# Shaping a nanobody against a bacterial acylphosphatase

A tyrosine projects from a helix of bacterial acylphosphatase, with glutamates to one side and lysines to the other. This enzyme is the target, and the binder is a nanobody of 116 residues. All structures and binding outcomes here are predictions, with no experimental measurements behind them.

Target sequence: MEIVRKHIRFTGMVQGVGFRYKSSYVARSLGITGWVRNNADDSVEMEAQGTEEQIYRLLKMLNKDSYIRIDKIETDKLPVENAERSFRIIGY

Starting design: EVQLVESGGGLVQPGRSLTLSCAASGFTVSRRLMGWYRQAPGKQRELVAAILGSYTYYADSVKGRFTISRDNAKNSIYLQMNSLRPEDTALYYCAAALSGSDFDYWGQGTQVTVSS

A model of the two together, with the target as the first chain:
């Protein structure tokens, strides 16, 4: 399967609700590399690298959480980062 | 009461197009994970396409040929199926994930048969 990289921005009740922790946990279990961070405007921003199916499963798992409310998802394709080996929570 | 009602199935020749519709009631489709599944005789039900907000996902077997879309005003989702092949023959189901981890509400299905 082809590896892709996506920039993803989430708007809604996504800060202060365990979103970044859940993102990191699920991404690592799926083999997705990249990062997630809070933005100053209360959105959450992510870069995720993996197969389309892996990224789908990540988003599905985030969407089913009872404390997380995702109102908007915006995605853009990015170049693949061949040396990336981890998924990390990073600073804002 | 949650209901999902599929329509638009039929018998078509290979290479032709068909549009499936799924009308939802009892919930609003706009923020829900919705999908199209299909099941051919003797096979397991498989995910064809899914939509969540602006995000869409397609199984490799249909990518580039099928398009999922949503019309919030009609509380409906659609599957545009182009370049149909005999292996696309199946009962097609609309599904919604409303409570928990997986798709938990299903329509009755609409039959698509691709044959010359």
């Amino acid at each position: 399967m082809e590896i892709v990289r996506k920039h993803i921005r989430f708007t809604g009740m996504v800060q202060g609700v365990g979103f970044r922790y859940k993102s990191s946990y699920v991404a690592r279990s799926l083999g997705i590399t990249g990062w997630v961070r809070n933005n100053a405007d209360d959105s959450v921003e992510m870069e995720a690298q993996g197969t389309e199916e892996q990224i789908y499963r990540l988003l599905k798992m985030l969407n089913k959480d009872s404390y997380i409310r995702i109102d908007k998802i915006e995605t853009d394709k990015l170049p693949v980062e061949n040396a990336e080996r981890s998924f990390r929570i990073i600073g804002y | 009461e949650v209901q999902l009602v599929e329509s638009g199935g039929g018998l078509v020749q290979p290479g032709r197009s068909l549009t499936l519709s799924c009308a939802a009631s009892g919930f609003t489709v706009s923020r829900r994970l919705m999908g199209w599944y299909r099941q051919a005789p003797g096979k397991q039900r498989e995910l064809v396409a899914a939509i969540l907000g602006s995000y869409t996902y397609y199984a490799d077997s249909v990518k580039g040929r099928f398009t999922i879309s949503r019309d919030n005003a009609k509380n409906s989702i659609y599957l545009q199926m182009n370049s149909l092949r005999p292996e696309d023959t199946a009962l097609y189901y609309c599904a919604a994930a409303l409570s928990g981890s997986d798709f938990d509400y299903w329509g009755q299905g609409t039959q698509v048969t691709v044959s010359s």

Numbering runs sequentially along each chain and follows no antibody scheme. At the start, binder residues Leu47, Ala50, Tyr55 and Tyr57 surround that tyrosine, target Tyr56. Each round makes substitutions in the binder, always beginning from the best design so far.

## Round 1: Tyr57 to Arg, Ser101 to Gln

Binder Tyr57, in CDR2, lies against target Glu52, Glu53 and Tyr56, while Ser101, in CDR3, touches target Lys64. The variant is predicted to lose much of its affinity, and it has no reliable bound position. Arginine might seem to suit the glutamates, but losing the aromatic ring may outweigh any attraction. Gln101 could also be responsible.

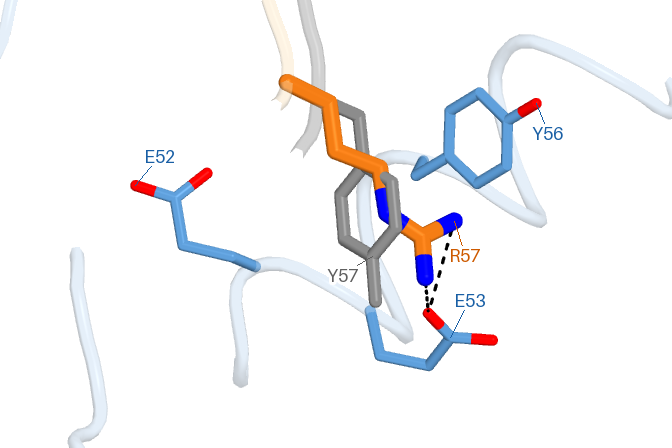
Tyr57 to Arg beside target Glu52, Glu53 and Tyr56, with the old side chain gray, the new one orange and target residues blue. In every panel, a dashed line is a polar contact in that particular model; the text goes by what most predictions agree on, which may be fewer bonds.

## Round 2: Arg31 to Ser, Leu33 to Lys

In CDR1, Arg31 sits near the like charge of target Arg69, and Leu33 rests against target Lys60. The predicted result: a far worse binder. No dependable complex emerges. Any relief from separating the arginines may be offset by placing lysine beside lysine.

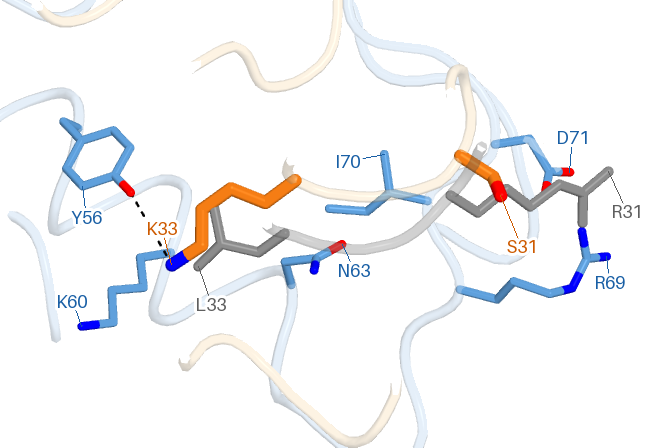
Leu33 to Lys and Arg31 to Ser, with target Tyr56, Lys60, Asn63 and Arg69.

## Round 3: Arg31 to Tyr, Tyr57 to Arg

This exchange takes an arginine away from target Arg69 and puts one where Tyr57 meets target Glu52, Glu53 and Tyr56. Following it, the nanobody is expected to bind far more weakly, and its placement is uncertain. Arg57 is shared with round 1, which casts suspicion on it without isolating it.

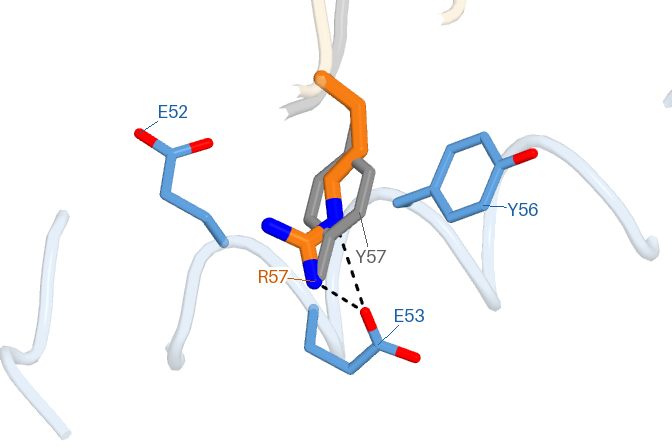
Tyr57 to Arg, with target Glu52, Glu53 and Tyr56.

## Round 4: Ala50 to Asn, Leu52 to Thr

In CDR2, Ala50 touches target Tyr56, and Leu52 lies against target Asn63 and Ile73. The variant is predicted to lose affinity sharply, with no convincing binding mode. Both substitutions bring polar groups into close packing, where they may shed water without finding hydrogen bond partners.

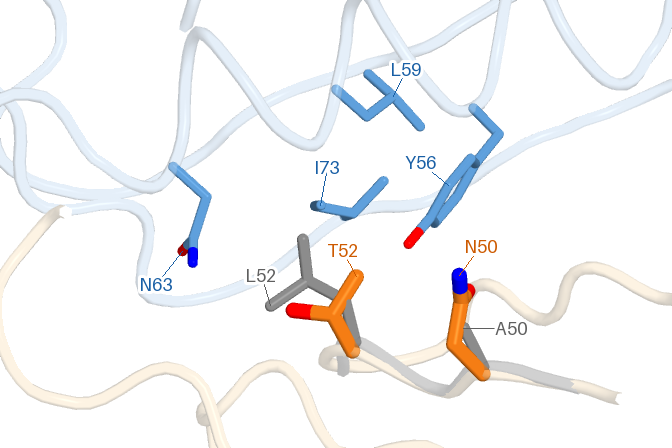
Leu52 to Thr and Ala50 to Asn, overlaid on the earlier design's pose, with target Tyr56, Leu59, Asn63 and Ile73.

## Round 5: Tyr55 to Glu

Tyr55, in CDR2, contacts target Tyr56, Leu59 and Thr75 and hydrogen bonds to the backbone of that target tyrosine. Glutamate in its place: a far worse binder, by prediction. The model cannot place the variant with confidence. A short, charged side chain probably suits the nonpolar surface around target Leu59 poorly.

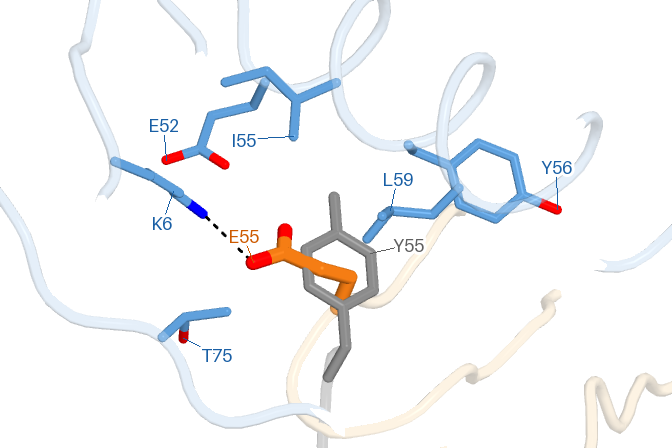
Tyr55 to Glu, with target Glu52, Ile55, Tyr56, Leu59 and Thr75.

## Round 6: Ala97 to Val, Phe103 to Tyr

In CDR3, Ala97 has no consistent contact with the target, and Phe103 only grazes target Tyr56. Following these substitutions, the nanobody is predicted to bind far more strongly, and both are carried forward.

Val97 now lies against target Lys60 and Lys64, whereas Tyr103 makes no lasting contact. Binder Arg31 and Arg32 gain hydrogen bonds to target Asn63, and binder Leu33 reaches target Tyr56. Valine plausibly fills space beside the hydrocarbon stems of the lysines and helps CDR1 settle, although Tyr103 may contribute indirectly.

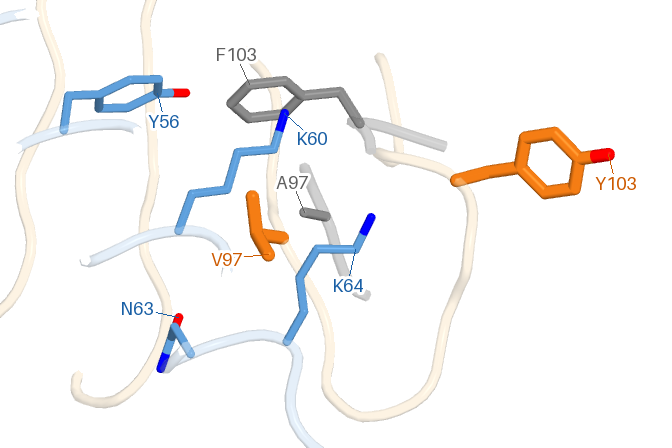
Ala97 to Val and Phe103 to Tyr, with target Tyr56, Lys60, Asn63 and Lys64.

## Round 7: Leu33 to Ile

Leu33 rests against target Tyr56 and Lys60, and its backbone hydrogen bonds to target Asn63. The variant is expected to lose much of the affinity of the best design so far.

Ile33 touches target Tyr56, Leu59, Lys60 and Asn63, but binder Arg31 and Arg32 lose the bonds gained in round 6. Isoleucine branches closer to the backbone than leucine does, which may push CDR1 out of alignment.

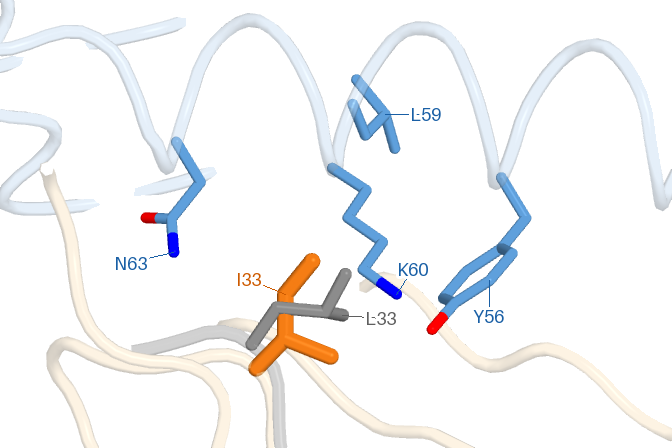
Leu33 to Ile, with target Tyr56, Leu59, Lys60 and Asn63.

## Round 8: Leu33 to Val, Leu52 to Ile

Leu33 meets target Tyr56, Lys60 and Asn63, and Leu52 meets target Asn63 and Ile73. The computed verdict on this pair: a far worse binder.

Val33 loses target Tyr56, while Ile52 leaves target Ile73 for the helix. CDR3 gains contacts, but binder Arg32, Tyr37 and Ser54 lose hydrogen bonds. Branching near the backbone may again be unwelcome at position 33, though Ile52 could share the blame.

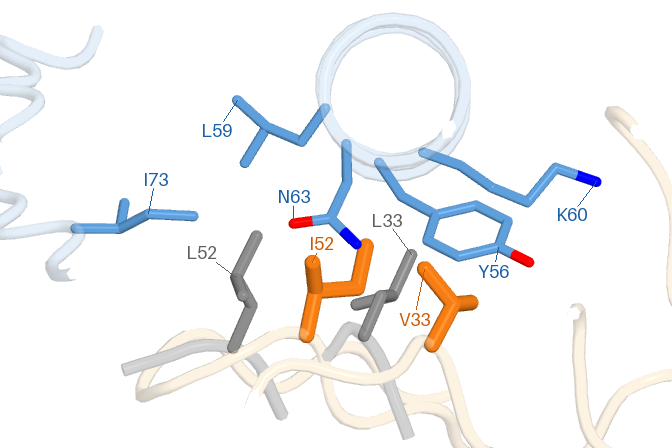
Leu52 to Ile and Leu33 to Val, with target Tyr56, Leu59, Lys60, Asn63 and Ile73.

## Round 9: Arg31 to Asn, Ser99 to Pro

Arg31 now forms a salt bridge with target Asp71 and a backbone hydrogen bond to target Asn63. Ser99, in CDR3, bonds to the backbone of target Asp65. Following the substitutions, predicted binding is weaker.

Asn31 still touches target Asp71 and Pro99 skims the surface, but those polar links disappear. The lost salt bridge is a plausible cause.

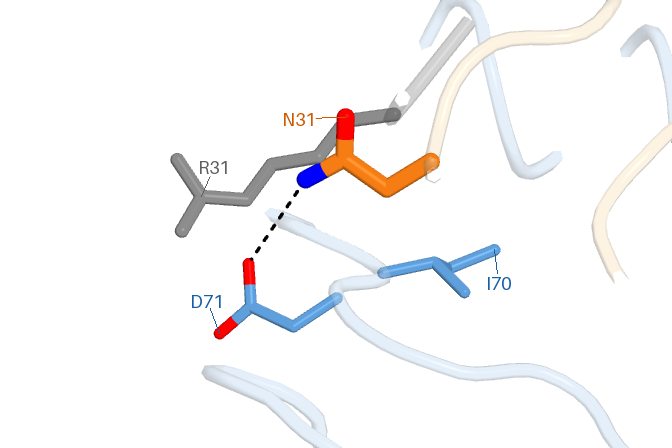
Arg31 to Asn, with target Ile70 and Asp71.

## Round 10: Val29 to Leu, Ser99 to Ala

Val29, in CDR1, has no regular target partner, while Ser99 bonds to the backbone of target Asp65. The variant is predicted to gain affinity and becomes the best design so far.

Leu29 also lacks a partner, and Ala99 only brushes target Asn63, Lys64 and Asp65. Binder Arg31 gains contact with target Arg69, while binder Ser54 loses a bond to target Thr75 and binder Tyr55 leaves target Tyr56. These contacts do not explain the gain, which may reflect loop shape.

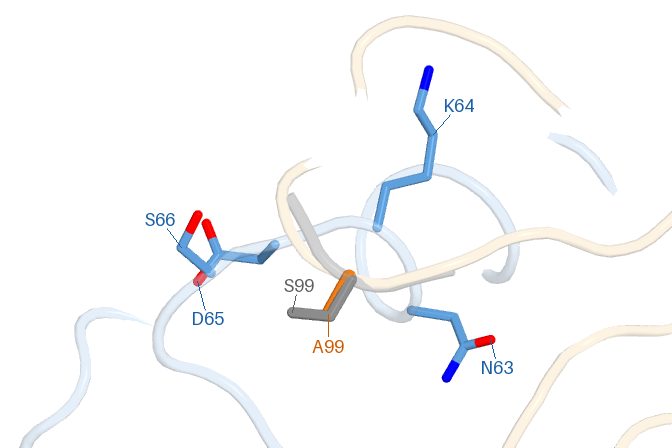
Ser99 to Ala, with target Asn63, Lys64, Asp65 and Ser66.

## Round 11: Arg31 to Asn, Tyr55 to Met

Arg31 engages target Asn63, Arg69 and Asp71, and Tyr55 covers target Leu59, Ile73 and Thr75. The prediction for these replacements: a far worse binder. No trustworthy arrangement is found. Methionine is nonpolar but may be a poor stand-in for a broad, rigid ring, and asparagine cannot form a salt bridge.

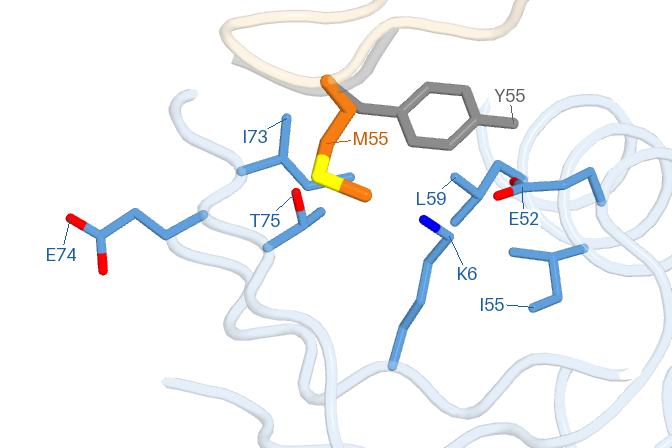
Tyr55 to Met, overlaid on the earlier design's pose, with target Ile55, Leu59, Ile73 and Thr75.

## Round 12: Ser54 to Met, Asp102 to Tyr

Ser54, in CDR2, hydrogen bonds to the backbone of target Ile73, and Asp102, in CDR3, lightly touches target Lys64. Following both changes, the nanobody is expected to bind more weakly.

Met54 merely grazes target Ile73 and Thr75, while the backbone of Tyr102 bonds to target Lys64. That gain may not repay the loss of the serine's bond, or of a negative charge near the lysine.

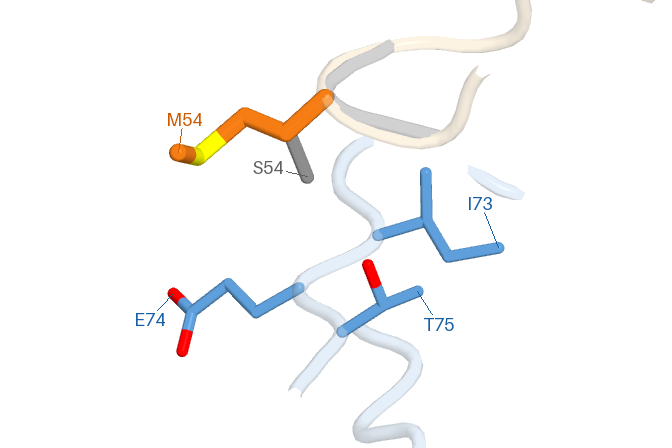
Ser54 to Met, with target Ile73, Glu74 and Thr75.

## Round 13: Val97 to Gln, Ser101 to Gln

Val97 sits against target Lys60 and Lys64, and Ser101 just reaches the latter. The variant is predicted to suffer a large loss of affinity.

Gln97 keeps those neighbours and adds hydrogen bonds to target Lys60 and Asn63, while Gln101 stays marginal. However, binder Arg31, Arg32 and Leu33 all lose bonds to target Asn63. Gln97 may be competing with CDR1 for that residue.

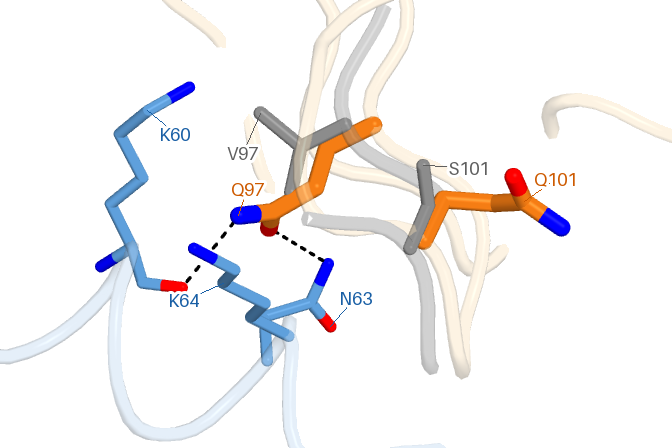
Val97 to Gln and Ser101 to Gln, with target Lys60, Asn63 and Lys64.

## Round 14: Arg31 to Ile, Val97 to Ile

Arg31 pairs with target Asp71 and bonds to target Asn63, while Val97 meets target Lys60 and Lys64. Isoleucine at both positions: a far worse binder in the model.

Ile31 touches target Arg69 and Asp71 but makes neither polar link. Ile97 retains the valine's contacts, and binder Asp104 gains a salt bridge to target Lys64. The visible losses point to position 31, although extra bulk at 97 may matter too.

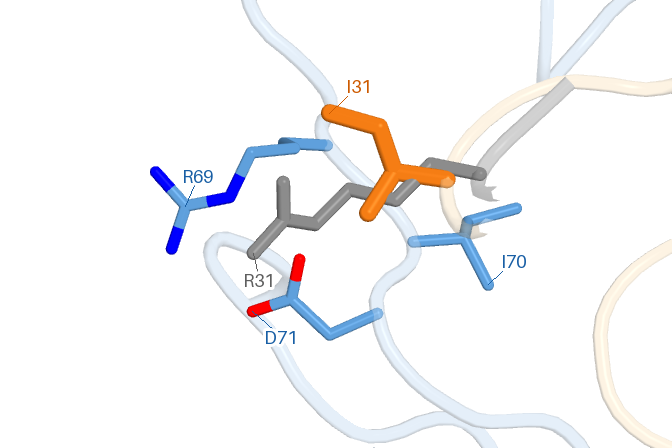
Arg31 to Ile, with target Arg69, Ile70 and Asp71.

## Round 15: Ala99 to Pro, Ser101 to Val

Ala99 skims target Asn63, Lys64 and Asp65, and Ser101 brushes the same lysine. Following these substitutions, predicted binding is about as strong as before, and neither is kept.

Both new residues remain peripheral, and binder Tyr55 regains contact with target Tyr56. The apparent tolerance of proline suggests that Asn31 is the costlier change in round 9.

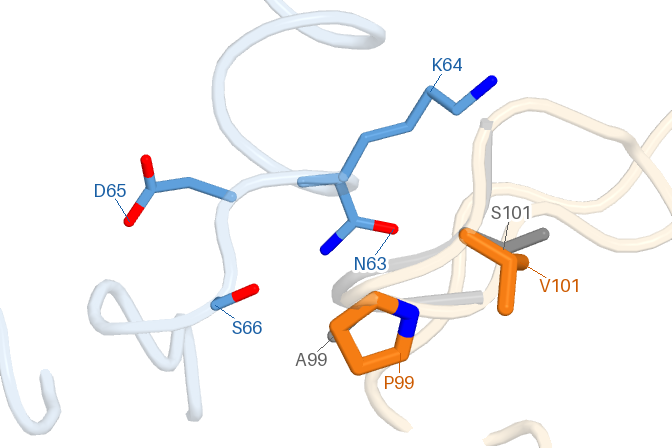
Ala99 to Pro and Ser101 to Val, with target Asn63, Lys64, Asp65 and Ser66.

## Round 16: Leu52 to Met, Ala99 to Ser

Leu52 lies against target Asn63 and Ile73, while Ala99 lightly contacts target Asn63 through Asp65. The variant is expected to lose affinity.

Met52 additionally reaches target Ile70, and Ser99 restores its bond to target Asp65. Despite further gains elsewhere, binder Arg31 and Arg32 lose bonds to target Asn63. Either substitution might shift CDR1 enough to outweigh the new contacts.

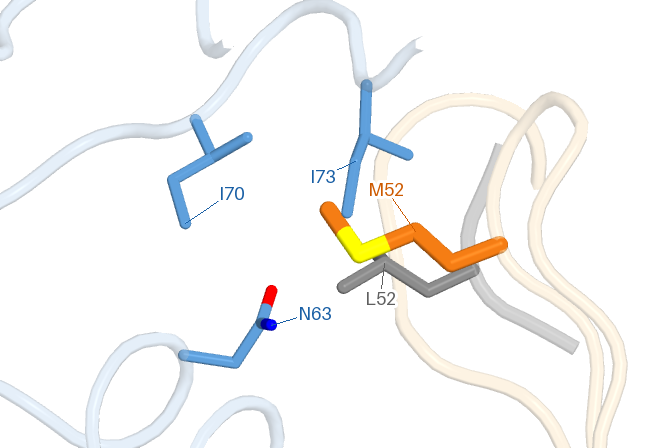
Leu52 to Met, with target Asn63, Ile70 and Ile73.

## Round 17: Val97 to Tyr, Ala99 to Gly

Val97 rests on target Lys60 and Lys64, with Ala99 at the rim near target Asp65. The computed outcome: a far worse binder.

Tyr97 keeps the lysine contacts and bonds through its backbone to target Asn63, while Gly99 hardly meets the target. Binder Arg31 and Arg32 lose bonds to that asparagine, and framework Tyr37 loses its bond to target Tyr56. The large ring may crowd the interface, and glycine may loosen CDR3.

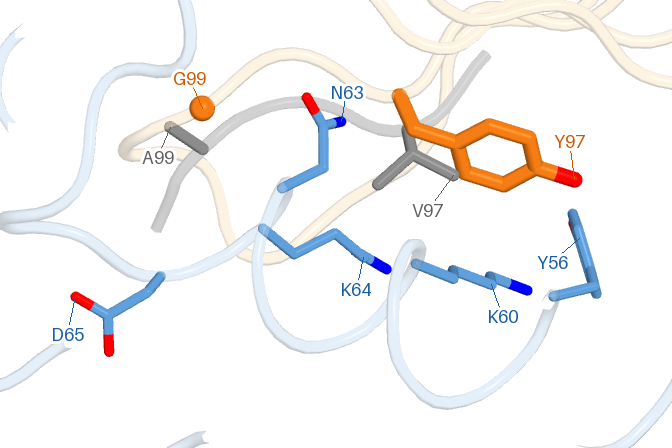
Val97 to Tyr and Ala99 to Gly, with target Tyr56, Lys60, Asn63, Lys64 and Asp65.

## Round 18: Gly53 to Val

Gly53, in CDR2, makes only glancing contact with target Ile73. Following the substitution, the nanobody is predicted to bind more strongly, and valine is kept.

Val53 lies against target Asp71, although binder Tyr55 loses contact with target Thr75. The added side chain probably fills vacant space beside the target strand and may also stiffen CDR2.

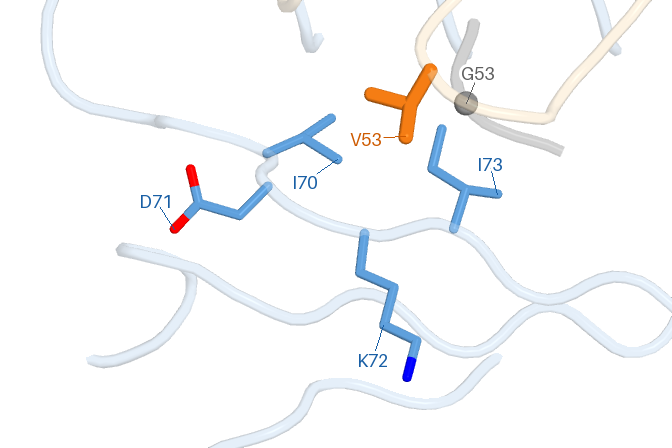
Gly53 to Val, with target Ile70, Asp71, Lys72 and Ile73.

## What this target wants from a binder

The best design overall comes from round 18 and carries Val29 to Leu, Gly53 to Val, Ala97 to Val, Ser99 to Ala and Phe103 to Tyr. It is predicted to bind far better than the starting design, with a confidently modelled interface.

Final design: EVQLVESGGGLVQPGRSLTLSCAASGFTLSRRLMGWYRQAPGKQRELVAAILVSYTYYADSVKGRFTISRDNAKNSIYLQMNSLRPEDTALYYCAAVLAGSDYDYWGQGTQVTVSS

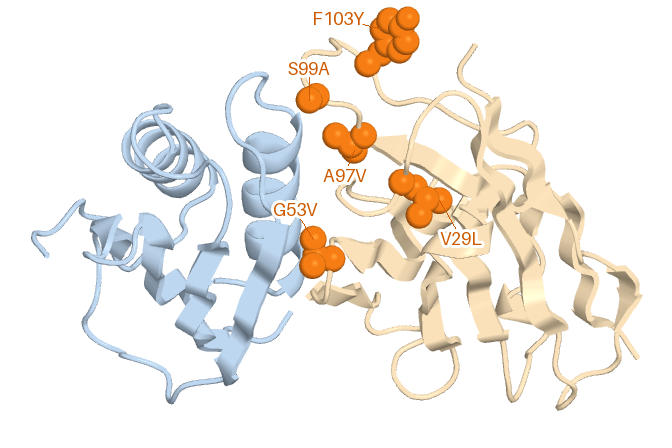
The whole final complex, with the target pale blue, the binder pale orange and side chains that differ from the start as orange spheres.

The predictions favor nonpolar and aromatic surfaces along the target helix. Binder Leu33, Leu47, Ala50 and Tyr57 enclose target Tyr56, and binder Tyr37 hydrogen bonds to it. Toward the neighbouring strand, they favor tyrosine at binder position 55 over target Leu59 and Ile73, leucine at 52, valine over glycine at 53, and serine at 54 to bond with the target backbone.

They also favor keeping binder residues 31 to 33 hydrogen bonded to target Asn63, with arginine at 31 to pair with target Asp71 despite the like charge nearby. In CDR3, the preferred designs set a compact valine at 97 against target Lys60 and Lys64, while binder Gly100 and Asp104 supply a backbone hydrogen bond and a salt bridge to those lysines. Binder positions 99 and 101 appear more forgiving.

The clearest things to avoid in the binder are glutamate at 55 and isoleucine at 33, each tested alone. Paired substitutions also argue, less firmly, against arginine at 57, polar residues at 50 and 52, and anything larger than valine at 97. Throughout, the predictions disfavor new contacts that come at the cost of the CDR1 bonds to target Asn63.